A leucine on the short loop at the very start of the chain marks this binding site, beside a patch of helices that carries both greasy and polar side chains. The target is a carrier domain-containing protein from Alteromonas, possibly just one domain of it, and the binder is an antibody Fv. Every structure and binding effect here is a model's prediction, and experiments might disagree.

Target sequence: MSLNVLELLKSTIGQVKGEDFSDTPTSSPLDLDSINRITLIAEMENVFNINISDMDIEPETFESIDSLSSFVKGVIK

Starting heavy and light chains: VH: QVQLKESGPGILQPSQTLSLTCSFSGFSLETSDFWVSWIRQPSGKGLEWLAHIYSDDIKGYNPSLKSRLKISKDTSNNQVFLKITSVDTADTATYYCVQEDDDYWGQGTSVTVSS VL: DIVLTQSPGSLAVSLGQRATISCRASESRSRILSKYLHWYQQKPGQPPKLLIYRVSNLDSGIPDRFSGSGSRTDFTLTINPVEADDVATYYCQQQELLSITFGAGTKLEIK

In silico complex, binder last:
Amino acid sequence: MSLNVLELLKSTIGQVKGEDFSDTPTSSPLDLDSINRITLIAEMENVFNINISDMDIEPETFESIDSLSSFVKGVIK
Amino acid sequence: QVQLKESGPGILQPSQTLSLTCSFSGFSLETSDFWVSWIRQPSGKGLEWLAHIYSDDIKGYNPSLKSRLKISKDTSNNQVFLKITSVDTADTATYYCVQEDDDYWGQGTSVTVSS
Amino acid sequence: DIVLTQSPGSLAVSLGQRATISCRASESRSRILSKYLHWYQQKPGQPPKLLIYRVSNLDSGIPDRFSGSGSRTDFTLTINPVEADDVATYYCQQQELLSITFGAGTKLEIK
């Protein structure tokens, strides 16, 4: 039973938007508004145990599960 | 059939570096996604997680031991490694490698740090 | 760091009766991560074996007399009815992306 960045992101985005993202293609547009993005940043800090709220995060980062995954992996490494 | 086999020095002296190897057969680290941990158990005591590594090279370490631990992999040779620096007698234990995705455990390798 | 406190440290249960083992987390990090609580069985001279993953899901081949429940910080493993083959030490484990924590273990014996 795996716990990985993609699975955690799908769960976290799902919690923020109140939707199930288990079967969502990772390249699909997320369509996050500014409130979603602020909430998502806070939840990502908690779930991944990282500090990103003071970073200058590019808007493109929030476009898909793939872009968020690349961003989180870059912060962790 | 998937098998994991730990190998290590058996016995070493305080202040030395413990080097452990986990070798896989029946499972390819080069072509598979994986999540591999090192876990140790002193005789008659509980389980202590040390470190893990994912196929994309994300790594986690036990915070209380992190300054002494280094996990790495060589996927072309189907191996995962753990180094523990500056050992002392508290590091005496059986050391397991574990393929966490499918709960495959090695049989463990005994390591004694003699005074 | 999360600490998992198991209770009791050991117990003796008659064959056919119920055994209940508790695991309490020192804090809850998130609603998502709290679901990654697992139970392992370890018999003498063997490596551990997964029994229950994500609180309540039985691993393949595990008999349904094992069950798990709980949420947030309080989790329970139940064995009902207890059989002779269940003599072992049981560990709870909290999984996170970059760390894993084990409880100290609970030793089950037949009285």

Numbering runs sequentially along each chain, without an antibody scheme. At the start, the light chain covered the target's first residues and neighboring helices, while heavy CDR-H2 reached the target's K73 and K77. Each design was built on the running best and compared with it.

The first mutation was heavy E100P, in CDR-H3, where the glutamate only grazed the target's M1. Predicted affinity rose, making this the running best. Proline was just as peripheral, and heavy Y54 lost its hydrogen bond to the backbone of target L3, so the contacts don't explain the gain.

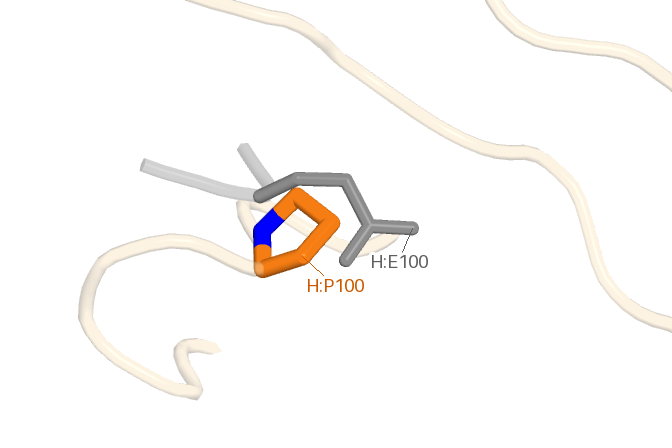
Heavy E100P, with no target residue near enough to draw; close-ups show the old side chain in gray, the new in orange and target residues in blue. Dashes in these pictures mark polar contacts in a single prediction; the text counts only contacts that most of the models share.

Light R31E reversed the charge of a CDR-L1 residue that brushed the target's Q15. It was predicted to be advantageous and was carried forward. The glutamate also stayed at the margin, but light H38 now rested against target M1, so the benefit may have been indirect.

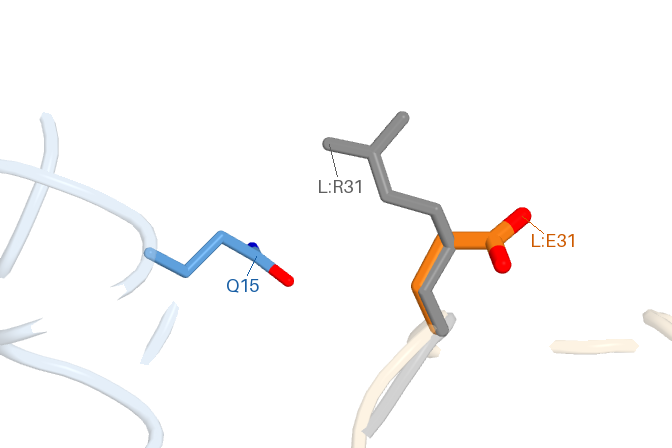
Light R31E beside target Q15.

The next design paired heavy I58L with light L33D. The CDR-H2 isoleucine had leaned on the target's K73, and the CDR-L1 leucine on its V47. Together they brought a large predicted loss. Heavy L58 shifted to target K77, light D33 made only glancing contact, and light R29 and L98 lost their holds on target N46 and I76. A charge beside a valine is plausibly costly, but neither mutation can be blamed alone.

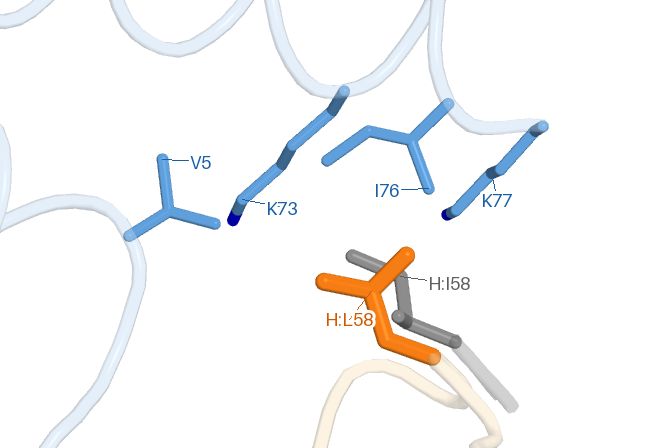
Heavy I58L with target V5, K73, I76 and K77.

Light Y36G removed the CDR-L1 ring that lay against the target's L3. Predicted affinity fell sharply. The complex could no longer be placed with confidence, leaving no new contacts to read. Glycine probably left the leucine uncovered and may also have loosened the loop.

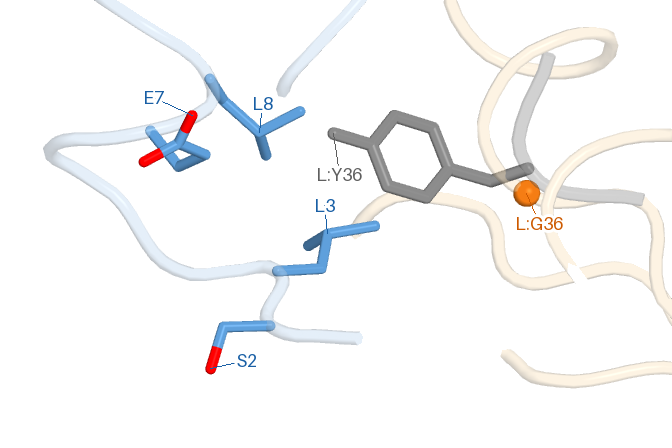
Light Y36G laid onto the earlier design's pose, with target S2, L3, E7 and L8.

Light L33F put an aromatic ring where leucine had met the target's V47. The result was a predicted loss. Phenylalanine reached target L3 and L8 as well, but light L97 lost contact with target L3 and V5, and light R29 moved its hydrogen bond from target N46 to N49. The extra bulk seems to have displaced its neighbors.

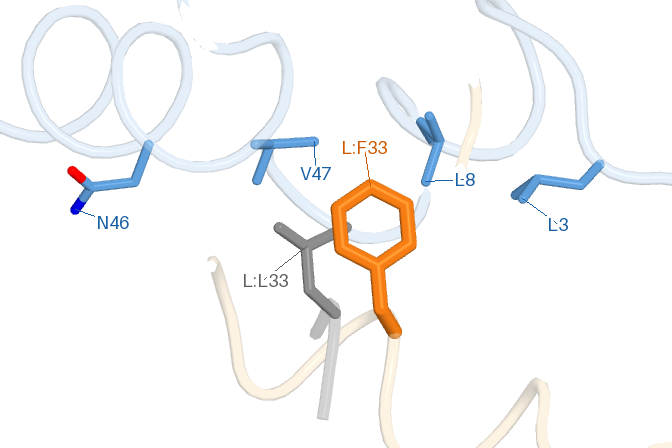
Light L33F among target L3, L8, N46 and V47.

In CDR-L1, light R29 hydrogen-bonded to the backbone of the target's N46 and lay along its N49. The mutation R29Q was predicted to be damaging. Glutamine kept no lasting contact with the target, probably because it lacks arginine's reach.

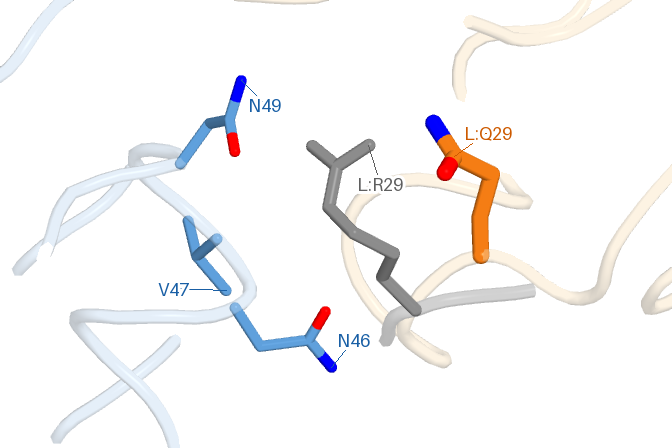
Light R29Q near target N46, V47 and N49.

Light L98M changed the CDR-L3 leucine that sat against the target's I76. This was predicted to be tolerated, and the running best stood. Methionine kept the contact, which heavy I58 now shared, suggesting that either greasy side chain can serve here.

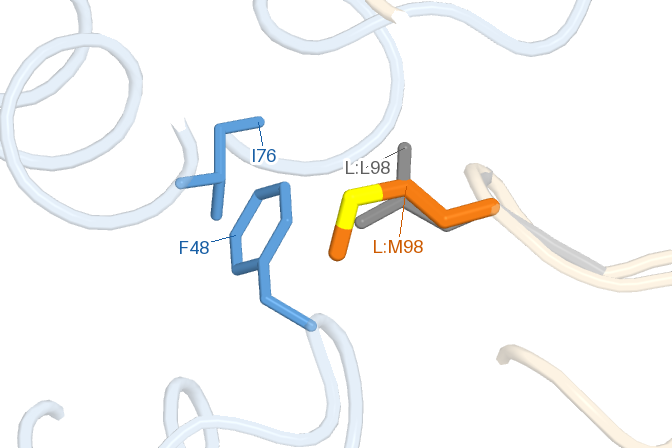
Light L98M with target F48 and I76.

Light Y36W enlarged the ring on the target's L3. Predicted affinity held level, and the tyrosine stayed. Tryptophan spread across target M1, S2 and L3, and heavy D101 settled against S2, but light H38 lost M1. Set beside the glycine result, this suggests that a ring matters here while extra size adds little.

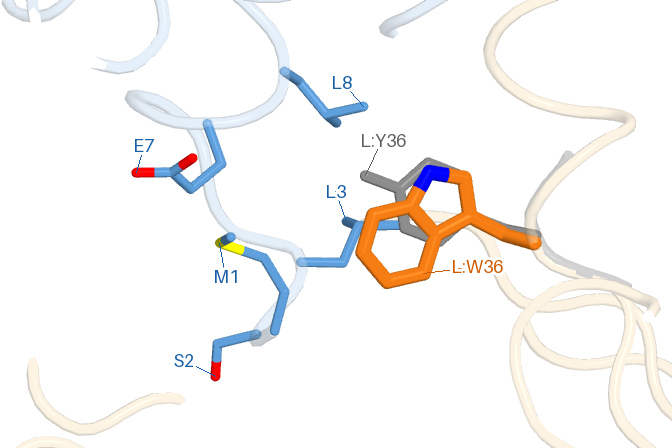
Light Y36W with target M1, S2, L3, E7 and L8.

Heavy P100E, restoring the original glutamate, came together with light Y53P in the framework. The heavy proline had skimmed the target's M1, and the light tyrosine had pressed against it. The pair gave a predicted gain and became the running best.

Both new residues only grazed M1, but the surroundings shifted. Heavy W35 took up target L3 as light Q95 released it, light Y36 reached target L8, and light R54 hydrogen-bonded to the backbone of target S2. The target's first residues may have found a better seat, though the credit cannot be divided between the mutations.

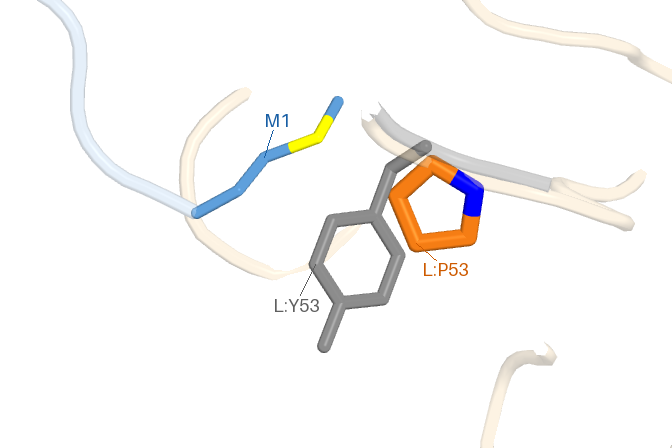
Light Y53P beside target M1.

Heavy E100M then replaced the restored glutamate, still at the fringe of the target's M1. Predicted affinity fell. Methionine found no stable contact, heavy D101 lost its backbone hydrogen bond with M1, heavy W35 slid from target L3 to S2, and heavy I58 left target K73. Position 100 probably acts through the shape of its loop, since none of the residues tried there gripped the target.

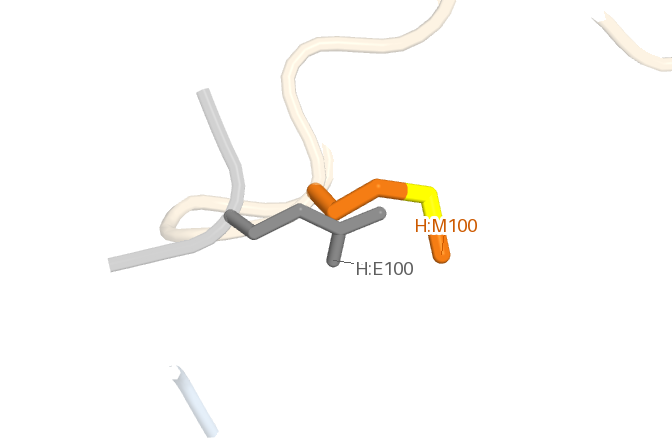
Heavy E100M, with no target residue close enough to be shown.

Light I32 in CDR-L1 nestled against the target's S11, T12, Q15 and V47. Swapping it for its isomer, I32L, caused a large predicted loss. Leucine kept only S11, and heavy W35, light H38 and light R54 lost their contacts with the target's opening loop. Isoleucine branches closer to the backbone, and that shape apparently suits this helical surface.

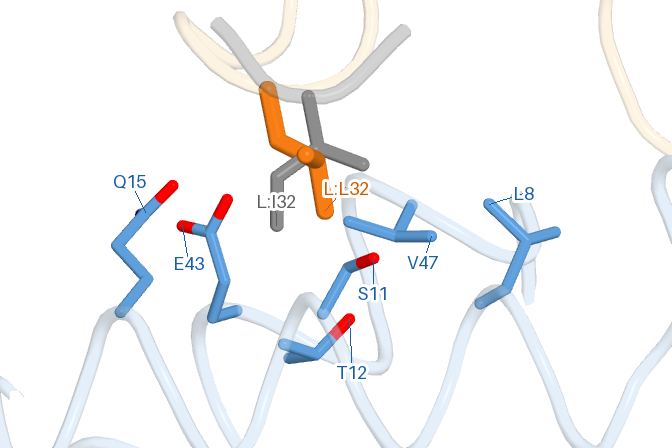
Light I32L with target L8, S11, T12, Q15, E43 and V47.

Heavy D57W placed a large ring in CDR-H2, where the aspartate had made only slight contact with the target's K77. It was predicted to be severely damaging. Tryptophan found no steady partner, and neighboring heavy D56 lost both its salt bridge to target K73 and its backbone hydrogen bond to K77. New hydrogen bonds to target S2 and L3 did not compensate. The mutation likely disturbed the loop while removing a negative charge near the lysines.

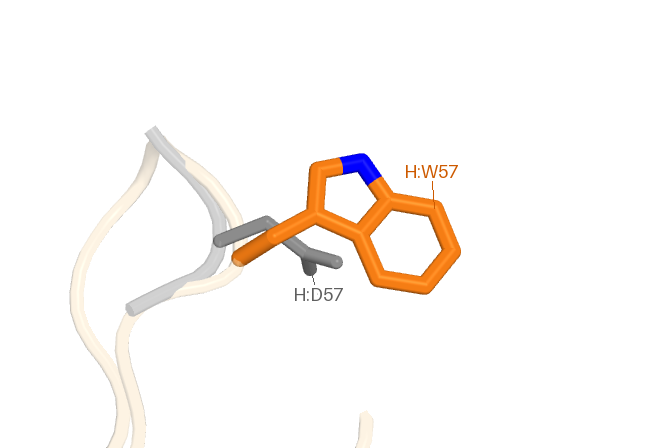
Heavy D57W, with no target residue within drawing range.

Light L97F altered the CDR-L3 leucine tucked among the target's L3, N4, V5, L8 and F48. Predicted affinity dropped steeply. The ring reached target I76 but gave up L3 and N4, and heavy D56 and light R29 lost hydrogen bonds to target K77 and N46. This hydrophobic hollow seems to fit leucine closely enough that a larger group shifts the whole interface.

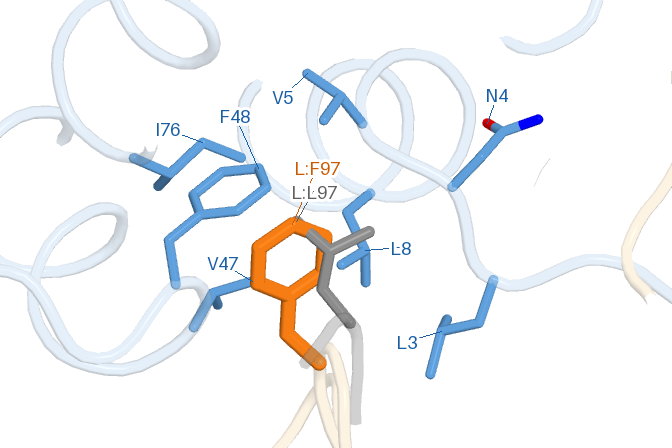
Light L97F among target L3, N4, V5, L8, V47, F48 and I76.

Light L33T tried a smaller, partly polar residue in place of the leucine on the target's V47. It was predicted to be tolerated, leaving the running best unchanged. Threonine kept that contact, perhaps through its methyl group. Light S30 moved against target N46 and V47, possibly offsetting the hydrogen bonds lost by light R29 and R54.

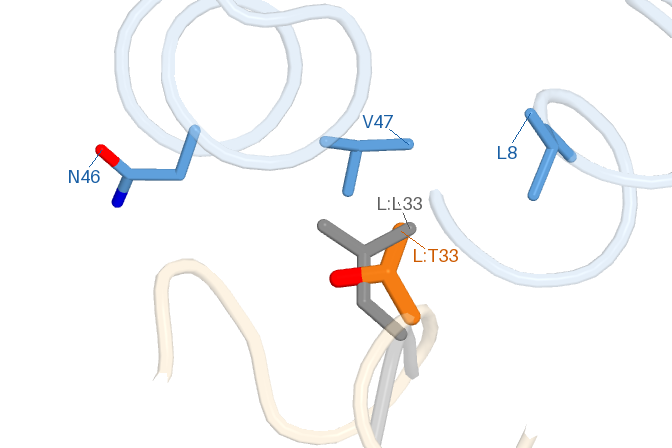
Light L33T with target L8, N46 and V47.

Light S30R lengthened a CDR-L1 serine that sat loosely beside the target's E43, N46 and V47. A large predicted loss followed. The new arginine bonded to the backbone of N46, but light R29 lost its own bond there, while heavy W35 left target L3 and heavy D101 lost its bond to target M1. The arginine appears to have taken over an existing interaction and unsettled others.

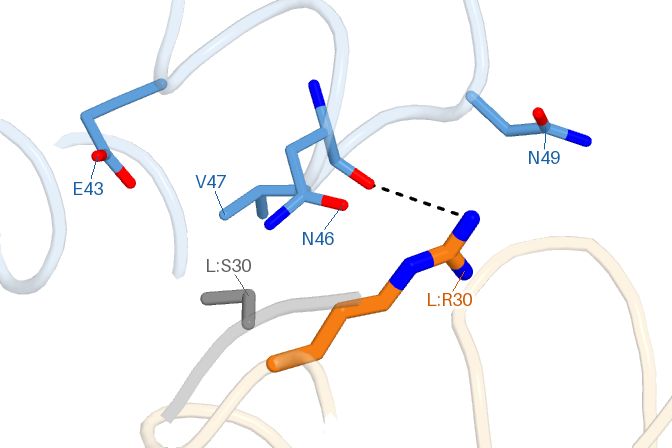
Light S30R near target E43, N46, V47 and N49.

Heavy I58V trimmed the isoleucine that now lay along the target's K73 and K77. For so small a change, predicted affinity fell a long way. Valine touched target I76 instead, and light R54 lost its bond to target S2. Lysine has a greasy stalk beneath its charge, and isoleucine may have the length and shape to cover both stalks. Leucine had not held K73 either, though it was tested alongside another mutation.

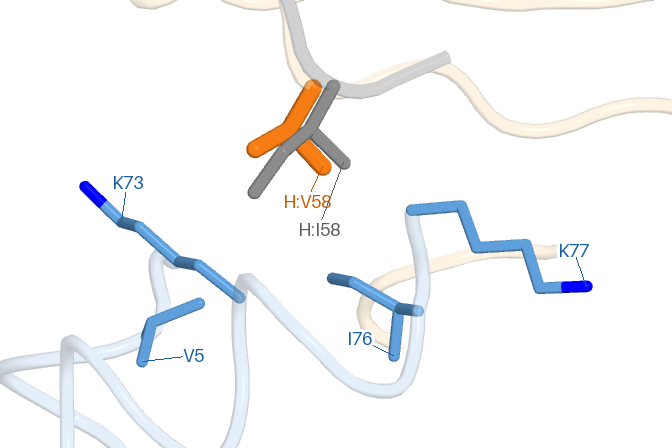
Heavy I58V with target V5, K73, I76 and K77.

Light E96L made a CDR-L3 residue hydrophobic where glutamate had just brushed the target's L3. This was predicted to be damaging. Leucine made no closer contact, and light I32 lost target V47, although heavy Y54 regained its bond to the L3 backbone. The contacts offer no clear cause.

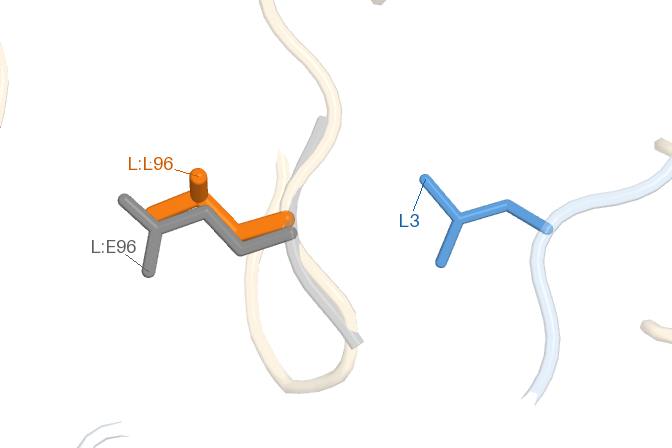
Light E96L beside target L3.

The best design overall came from the heavy P100E and light Y53P pair. With the heavy chain back at its original sequence, it differed from the start only by light R31E and Y53P. It showed a large predicted gain over the start, with a confidently modelled interface.

Final heavy and light chains: VH: QVQLKESGPGILQPSQTLSLTCSFSGFSLETSDFWVSWIRQPSGKGLEWLAHIYSDDIKGYNPSLKSRLKISKDTSNNQVFLKITSVDTADTATYYCVQEDDDYWGQGTSVTVSS VL: DIVLTQSPGSLAVSLGQRATISCRASESRSEILSKYLHWYQQKPGQPPKLLIPRVSNLDSGIPDRFSGSGSRTDFTLTINPVEADDVATYYCQQQELLSITFGAGTKLEIK

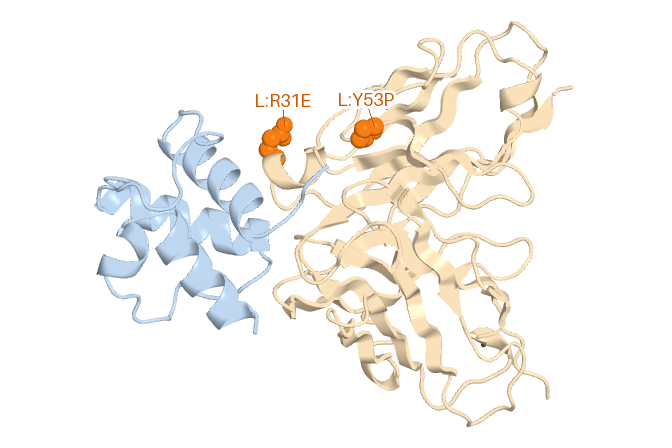
The final complex, with the target in pale blue, the binder in pale orange and side chains that differ from the start as orange spheres.

For this target, the predictions favor closely fitted hydrophobic side chains at the center: leucine at light 97 among target L3, V5, L8 and F48, isoleucine at light 32 against target S11, T12, Q15 and V47, and an aromatic ring at light 36 over target L3. There is more latitude at light 33, where leucine or threonine covered target V47, and at light 98, where leucine or methionine met target I76.

At the rim, they favor arginine at light 29 for target N46 and N49, a small residue at light 30, and isoleucine at heavy 58 beside the aspartates at heavy 56 and 57, facing target K73 and K77. Glutamate at light 31 and proline at light 53, the latter tested only in a pair, belong to the favored design despite making little contact.

The predictions argue against extra bulk at light 30, 33 and 97 or heavy 57, and against greasy replacements for the glutamates at light 96 and heavy 100. They also warn against stripping the ring from light 36, or treating leucine and valine as safe substitutes for a well-seated isoleucine.